Target, an HPt domain-containing protein from the Terrabacteria group: MGKYFDYKVAMSYLGGLDSLFRKVAGSFLEEYTDFDLKVKKALVEEEASAKDYMNSKLYALLHTLKGITLNLGFKQLYDELLPILASLKSGNYEKEKIASVLNTFDASFKELKEFIF

Starting design, a 94-residue minibinder: GNDEYVATLKKNKKLVKKGLKINKKSAAKAKKEKKPLHKVIKMVGEGALEAIDKLIDLIQNGNPGDPKVQALIDKKFPNITGKVQHFMDMVADN

Modelled complex:
Amino acid sequence: MGKYFDYKVAMSYLGGLDSLFRKVAGSFLEEYTDFDLKVKKALVEEEASAKDYMNSKLYALLHTLKGITLNLGFKQLYDELLPILASLKSGNYEKEKIASVLNTFDASFKELKEFIF
Amino acid sequence: GNDEYVATLKKNKKLVKKGLKINKKSAAKAKKEKKPLHKVIKMVGEGALEAIDKLIDLIQNGNPGDPKVQALIDKKFPNITGKVQHFMDMVADN
């Protein structure tokens, strides 16, 4: 039981189905290997043109991640994403908080990978 | 009772099937960055269908007169109902 991944939280959203959890986790671990790079690129691109934040690539990446987090028991990552997404709607790029989210993401990804493997 | 559970589970099965069709259409229109979420929504919906089918089978073909089996049925029903609601919320939000 790690700090960033909580199996009980994941089971509460997935109805206690370990096989479903493992399918979701496997898909996530495969899809999100380069997430840090994608966020960093999107941050540079979106800071330069800040007109439609809710349709931005950065917003889409972070909002998509938030939508997955609780299914995988990433409660701290979920909690950190909420204020960032709210600030992005107002055109506010909180770089320190985004860096913290990326650190929390990396820790969550590592703990999930260790649980699966 | 168990007859009420089965009626609700069958209704929920129809709702989940409808939600899977909606999610498929949304996924086709979605930005590249949003497609992983639609994949997870599909997995959750398919898992809900399987869980519904298994619980209906337990009620109809298991030994529900056994208190341990009935306790399991009573525990699983709200868990599955909550999973269906979680799935439908994900579809509605995305």

The site on the target was mostly helical. It took in a stretch from Y13 to Y32, including a loop at G15 to L17, and another from N55 to N71. All structures and binding effects described here were computed, and only experiments could confirm them.

In the starting model, the binder's second helix laid E33, P36, L37, V40 and M43 across both stretches. From its fourth helix, K83 reached target L14 and the adjoining loop, and H86 met target Y13 and N71. Binder K31, in a loop, hydrogen-bonded to the backbone of target N55. Each step made one change to the parent sequence, meaning the best design up to that point.

For binding to the target, M43F was predicted to be roughly neutral. The methionine in the binder's second helix had rested against target K23, V24 and S27. Phenylalanine kept K23 and V24 but lost S27, while binder K31 moved its hydrogen bond to the backbone of target M54. The ring seemed an adequate nonpolar substitute with no advantage, and methionine stayed.

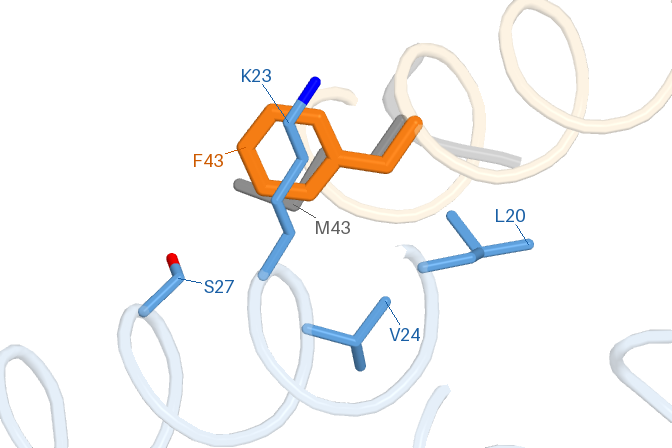
M43F beside target L20, K23, V24 and S27, with the old side chain gray, the new one orange and target residues blue. Each close-up shows one of several predicted models, with close polar atoms joined by dashes; the text goes by what most predictions agree on, which may be fewer bonds.

The next step examined H86V, and predicted binding was diminished. Histidine had leaned on target Y13 and hydrogen-bonded to target N71. Valine is shorter and has no polar group for such a bond, which probably explains the loss, although the variant could not be placed reliably enough to check. H86 was retained.

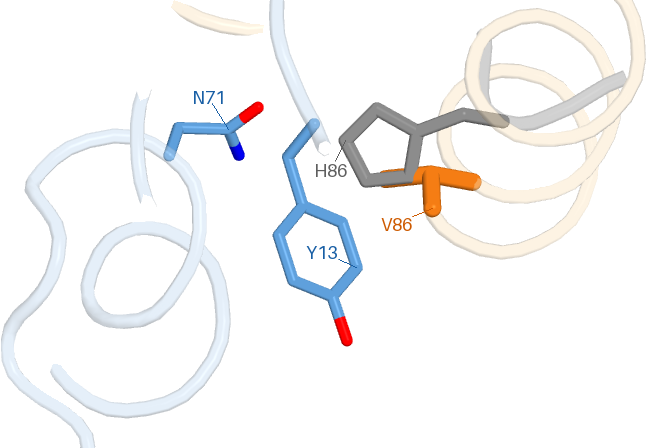
H86V with target Y13 and N71.

With E33K, the predicted call was reduced binding. The binder's glutamate had lain against target K57, A60 and L61, with its backbone hydrogen-bonded to target T64. The lysine variant gave no dependable model of the complex. Reversing the charge beside K57 may have introduced repulsion, and the change was dropped.

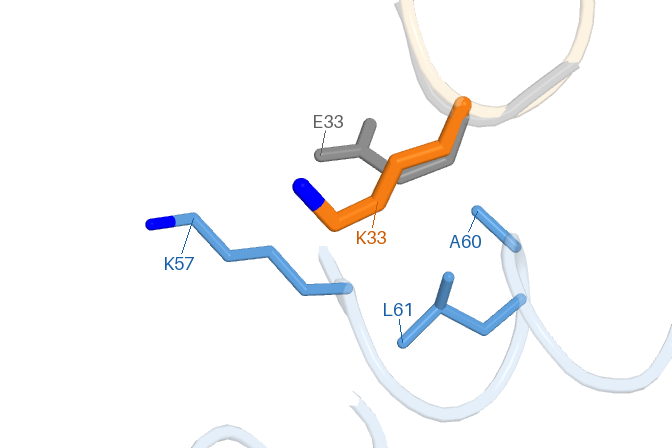
E33K with target K57, A60 and L61.

P36F was computed to be about neutral for binding. The proline in the binder's second helix had touched target E31, Y32 and T64. Phenylalanine left T64 and spread to target S27, F28 and I68, while binder M43 lost S27. There was evidently room for a ring, but wider contact brought no clear benefit, so proline remained.

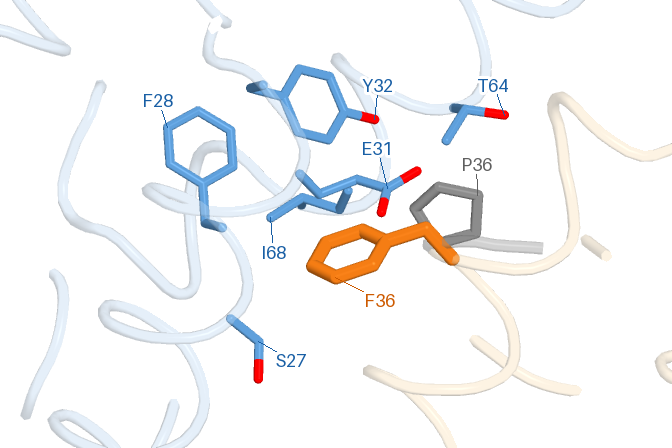
P36F with target S27, F28, E31, Y32, T64 and I68.

When E33R was examined, modelled binding was diminished. No trustworthy arrangement emerged to show what replaced the glutamate's contacts with target K57, A60 and L61. Arginine and lysine differ in shape but share a positive charge, strengthening the inference that this charge was unwelcome near K57. The parent sequence kept E33.

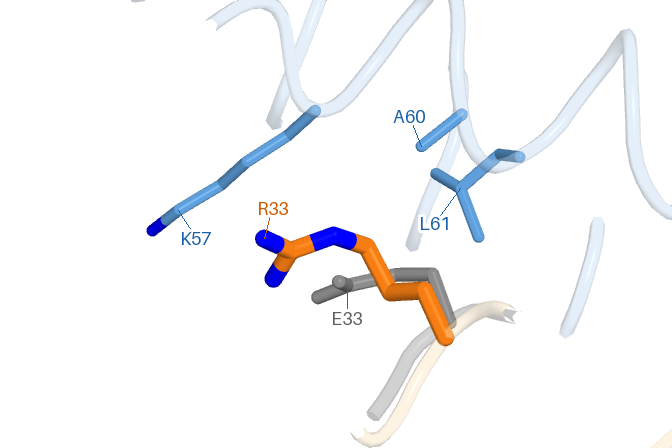
E33R with target K57, A60 and L61.

For L37T, the prediction was a large reduction in binding. Leucine had covered target T64 and G67, and the threonine variant found no convincing placement. Glycine has no side chain, so it leaves a shallow space on a helix that leucine can fill. Threonine, being shorter, more polar and less suited to helices, probably filled it poorly. Leucine stayed.

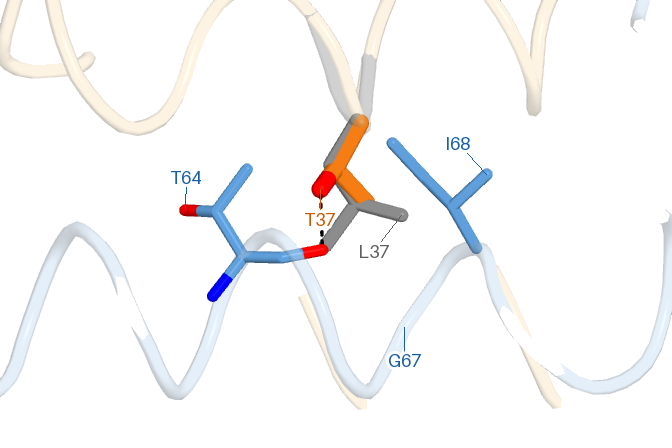
L37T with target T64, G67 and I68.

M43D was predicted to be detrimental to binding. Methionine's contacts with target K23, V24 and S27 gave way to an uncertain model. Aspartate might look like a partner for K23, but a short, charged side chain is a poor cover for V24 and is costly to shield from water. That may have outweighed any attraction, and the change was discarded.

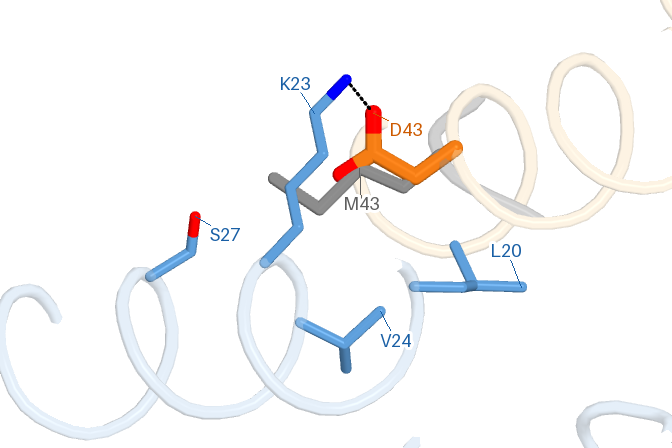
M43D with target L20, K23, V24 and S27.

This step examined M90Y, and predicted binding was enhanced. The methionine in the binder's fourth helix had only grazed target G67 and N71. Tyrosine lay against N71 and hydrogen-bonded both to it and to the backbone of G67. Elsewhere, binder K31 shifted from target N55 to M54, binder K83 lost its bond to the target L14 backbone, and binder H86 left target Y13. A rigid ring with a polar tip apparently more than compensated, and Y90 entered the parent sequence.

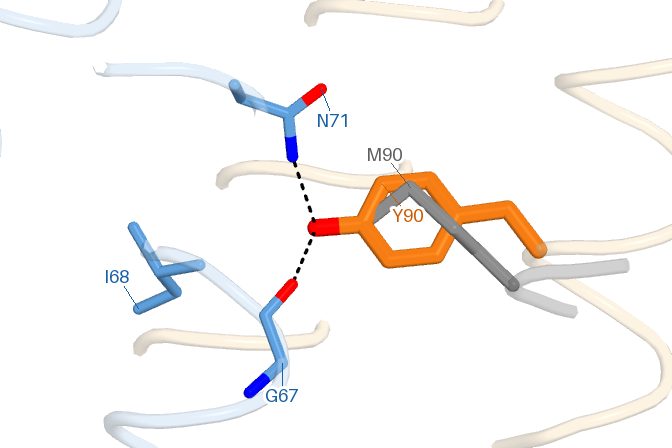
M90Y with target G67, I68 and N71.

For P36A, the computed call was reduced binding. Alanine held on to target Y32 but lost E31 and T64. Binder K39 gained a salt bridge with target E31, and binder K31 returned to target N55, without making up the difference. Since the larger phenylalanine had been tolerated, alanine was probably too small. Proline was kept.

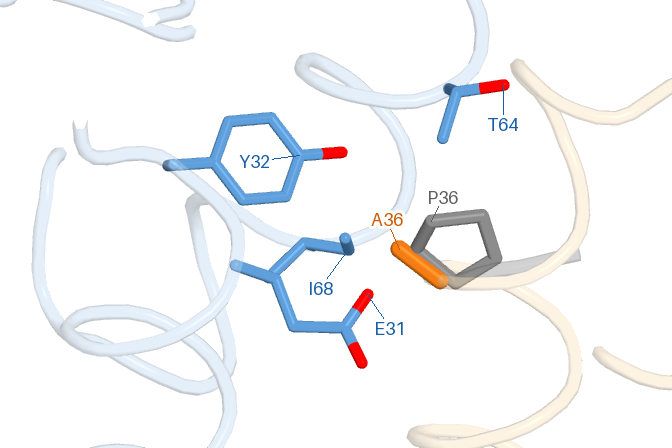
P36A with target E31, Y32, T64 and I68.

Repeated in the parent sequence that now carried Y90, M43F was predicted to be detrimental. Methionine here touched target V24 and S27, and phenylalanine again touched K23 and V24. Binder P36 lost target E31, while binder K39 formed a salt bridge to it and binder H86 regained target Y13. These mixed shifts did not clearly explain why a previously neutral change now fared worse. M43 stayed.

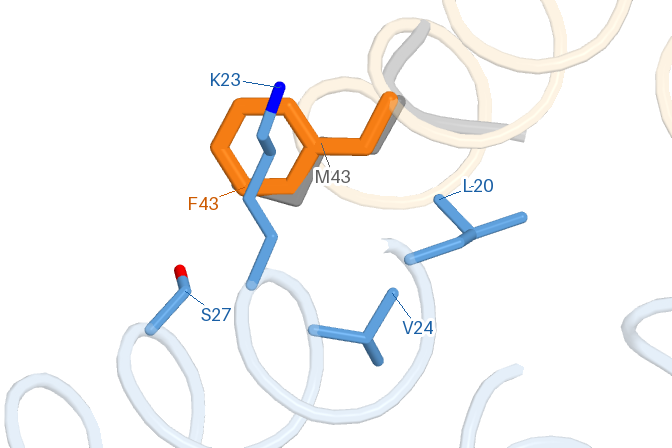
M43F in the Y90 background, with target L20, K23, V24 and S27.

Next came K34Y, which enhanced modelled binding. The lysine in the binder's second helix had made only glancing contact with target A60, H63 and T64. Tyrosine settled against A60 and H63, where a flat ring plausibly suited the small methyl group and the histidine ring better than a flexible, charged chain. Y34 joined Y90 in the parent sequence.

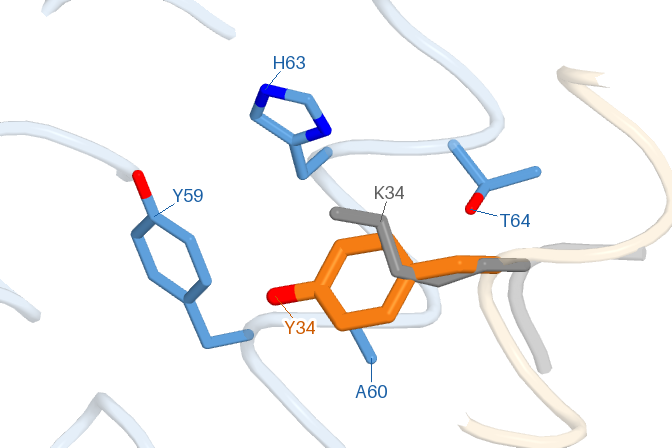
K34Y with target Y59, A60, H63 and T64.

The prediction for K83S was reduced binding. In this parent sequence, the lysine touched target Y13 and L14 and hydrogen-bonded to the Y13 backbone. Serine preserved the bond and the Y13 contact but lost L14, and the binder sat differently on the target. The shift complicated interpretation, but suggested that the bond alone could not replace nonpolar contact. The change was not kept.

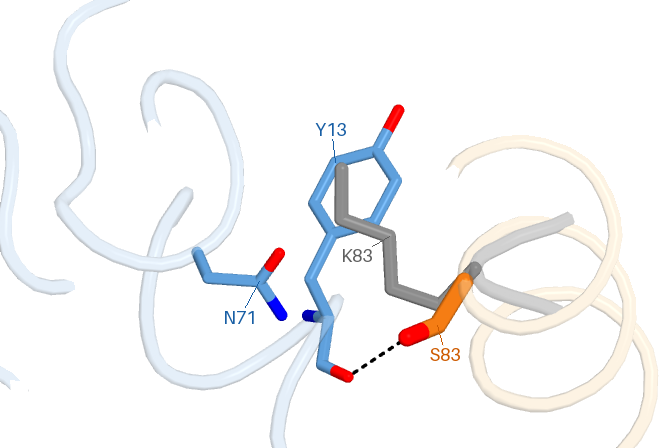
K83S with target Y13 and N71, the old binder laid onto the new pose.

For binding, Y34F was computed to be detrimental. Phenylalanine kept the tyrosine's contacts with target A60 and H63 and added Y59, so the contacts did not explain the loss. The missing hydroxyl may have mattered, though no hydrogen bond had been seen for it. Tyrosine remained.

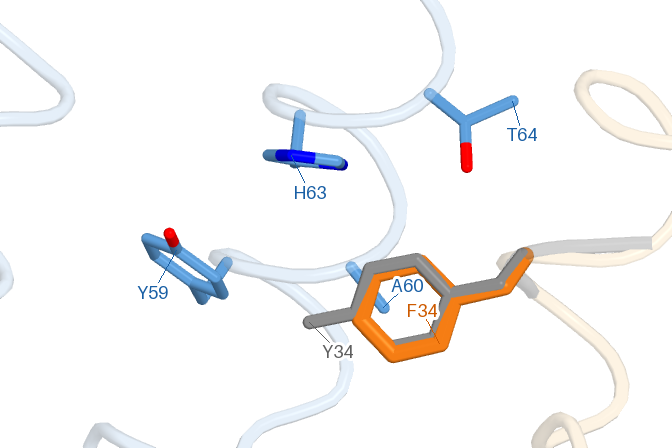
Y34F with target Y59, A60, H63 and T64.

N94F was examined next, and expected binding was diminished. At the binder's C-terminus, asparagine and phenylalanine alike only brushed target H63. The ring gained no firm contact, and nothing at the interface accounted for the decline. Asparagine stayed.

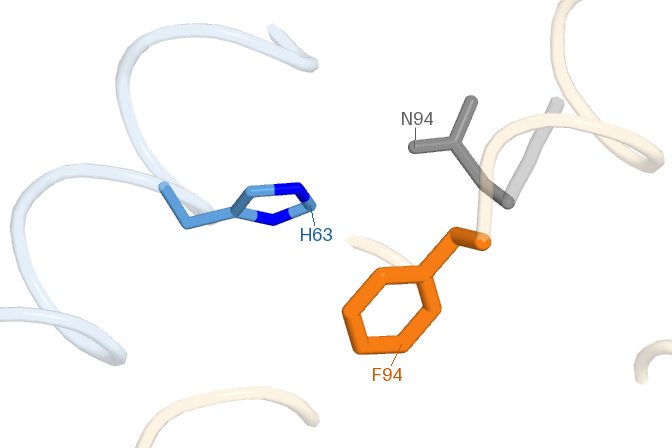
N94F with target H63.

With P36H, the predicted call was little effect on binding. Proline in this parent sequence touched target Y32 and T64. Histidine gave up T64, kept Y32 and reached target S27, E31 and I68, while binder K39 lost a hydrogen bond to S27. As with phenylalanine, gains and losses seemed to cancel, and proline was retained.

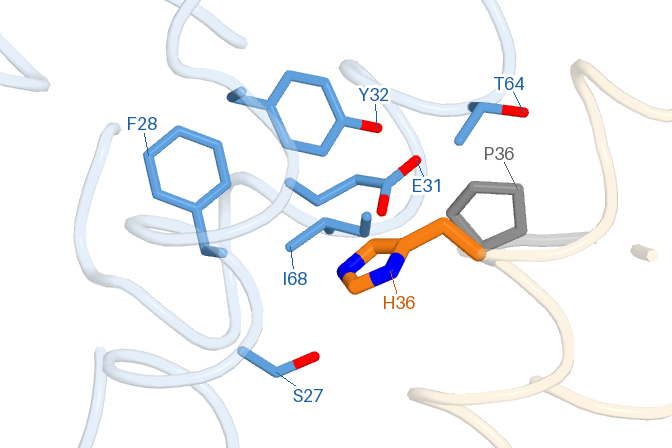
P36H with target S27, F28, E31, Y32, T64 and I68.

K83L was predicted to be strongly beneficial for binding. Leucine gave up the lysine's contact and backbone hydrogen bond with target Y13, and nestled among target L14, L17 and L20. Binder N79 also gained target G15, while binder V40 lost target V24. Burying a nonpolar side chain among leucines was probably worth much more than the bond, a reading consistent with serine's poor result. L83 was carried forward.

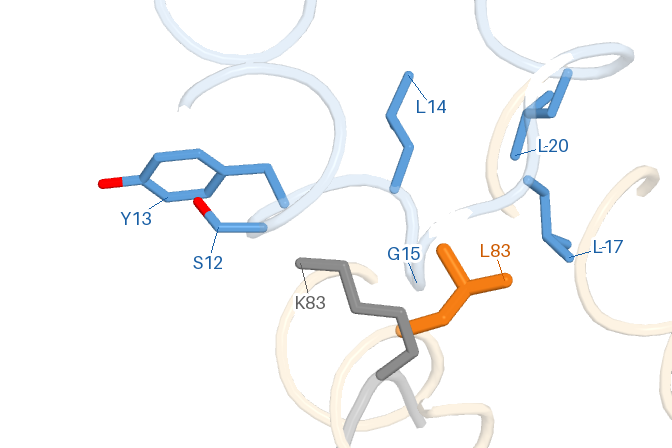
K83L with target S12, Y13, L14, G15, L17 and L20.

When V6I was examined, predicted binding was essentially unaffected. Neither valine nor isoleucine made lasting contact with the target from this position in the binder's first helix, so the extra carbon had little to act on. The parent sequence kept valine.

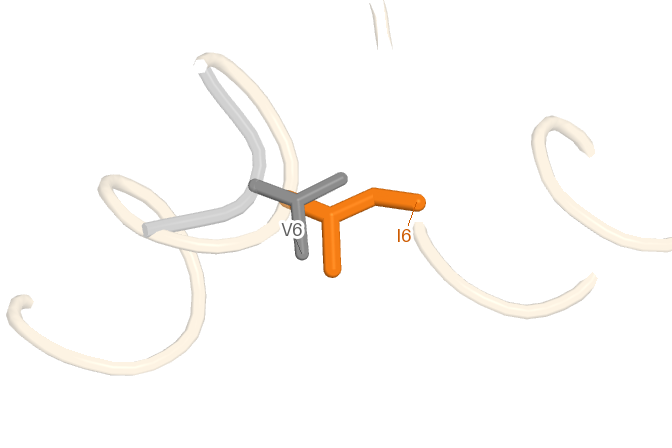
V6I, with no target residue close enough to be drawn.

The best design overall was K34Y+K83L+M90Y: GNDEYVATLKKNKKLVKKGLKINKKSAAKAKKEYKPLHKVIKMVGEGALEAIDKLIDLIQNGNPGDPKVQALIDKKFPNITGLVQHFMDYVADN

It was predicted to bind far better than the starting design, and its interface was modelled with confidence. That model also showed binder E50 in a salt bridge with target K23, binder K39 hydrogen-bonded to target S27, and binder P78 and N79 against target G16 and G15, though none of these positions was varied.

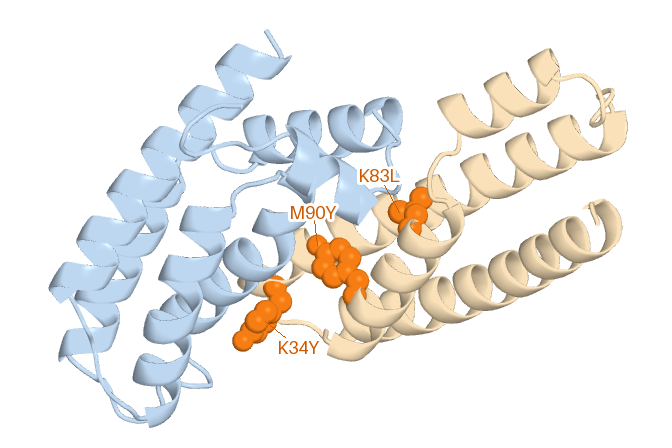
The final complex, with the target pale blue, the binder pale orange and side chains that differ from the start as orange spheres.

For this target, the predictions favored nonpolar cover from the binder's second and fourth helices, supported by well-placed polar groups. The largest effects pointed to leucine at binder 83, among target L14, L17 and L20, and leucine at binder 37, over target T64 and G67. Tyrosine was favored at binder 90, where it hydrogen-bonded to target G67 and N71, and at binder 34, against target A60 and H63. Histidine was preferred at binder 86, between target Y13 and N71, as were glutamate at 33, near target K57, and methionine at 43, over target V24. Binder 36 appeared to need at least proline's bulk, though larger rings added nothing clear.

The predictions argued against positive charge at binder 33, small polar side chains at 37, 43 or 83, valine at 86 and alanine at 36. They also disfavored phenylalanine at 34, at 94 and, once Y90 was present, at 43, so an aromatic ring was favored only where both its shape and its polarity seemed to suit the target surface.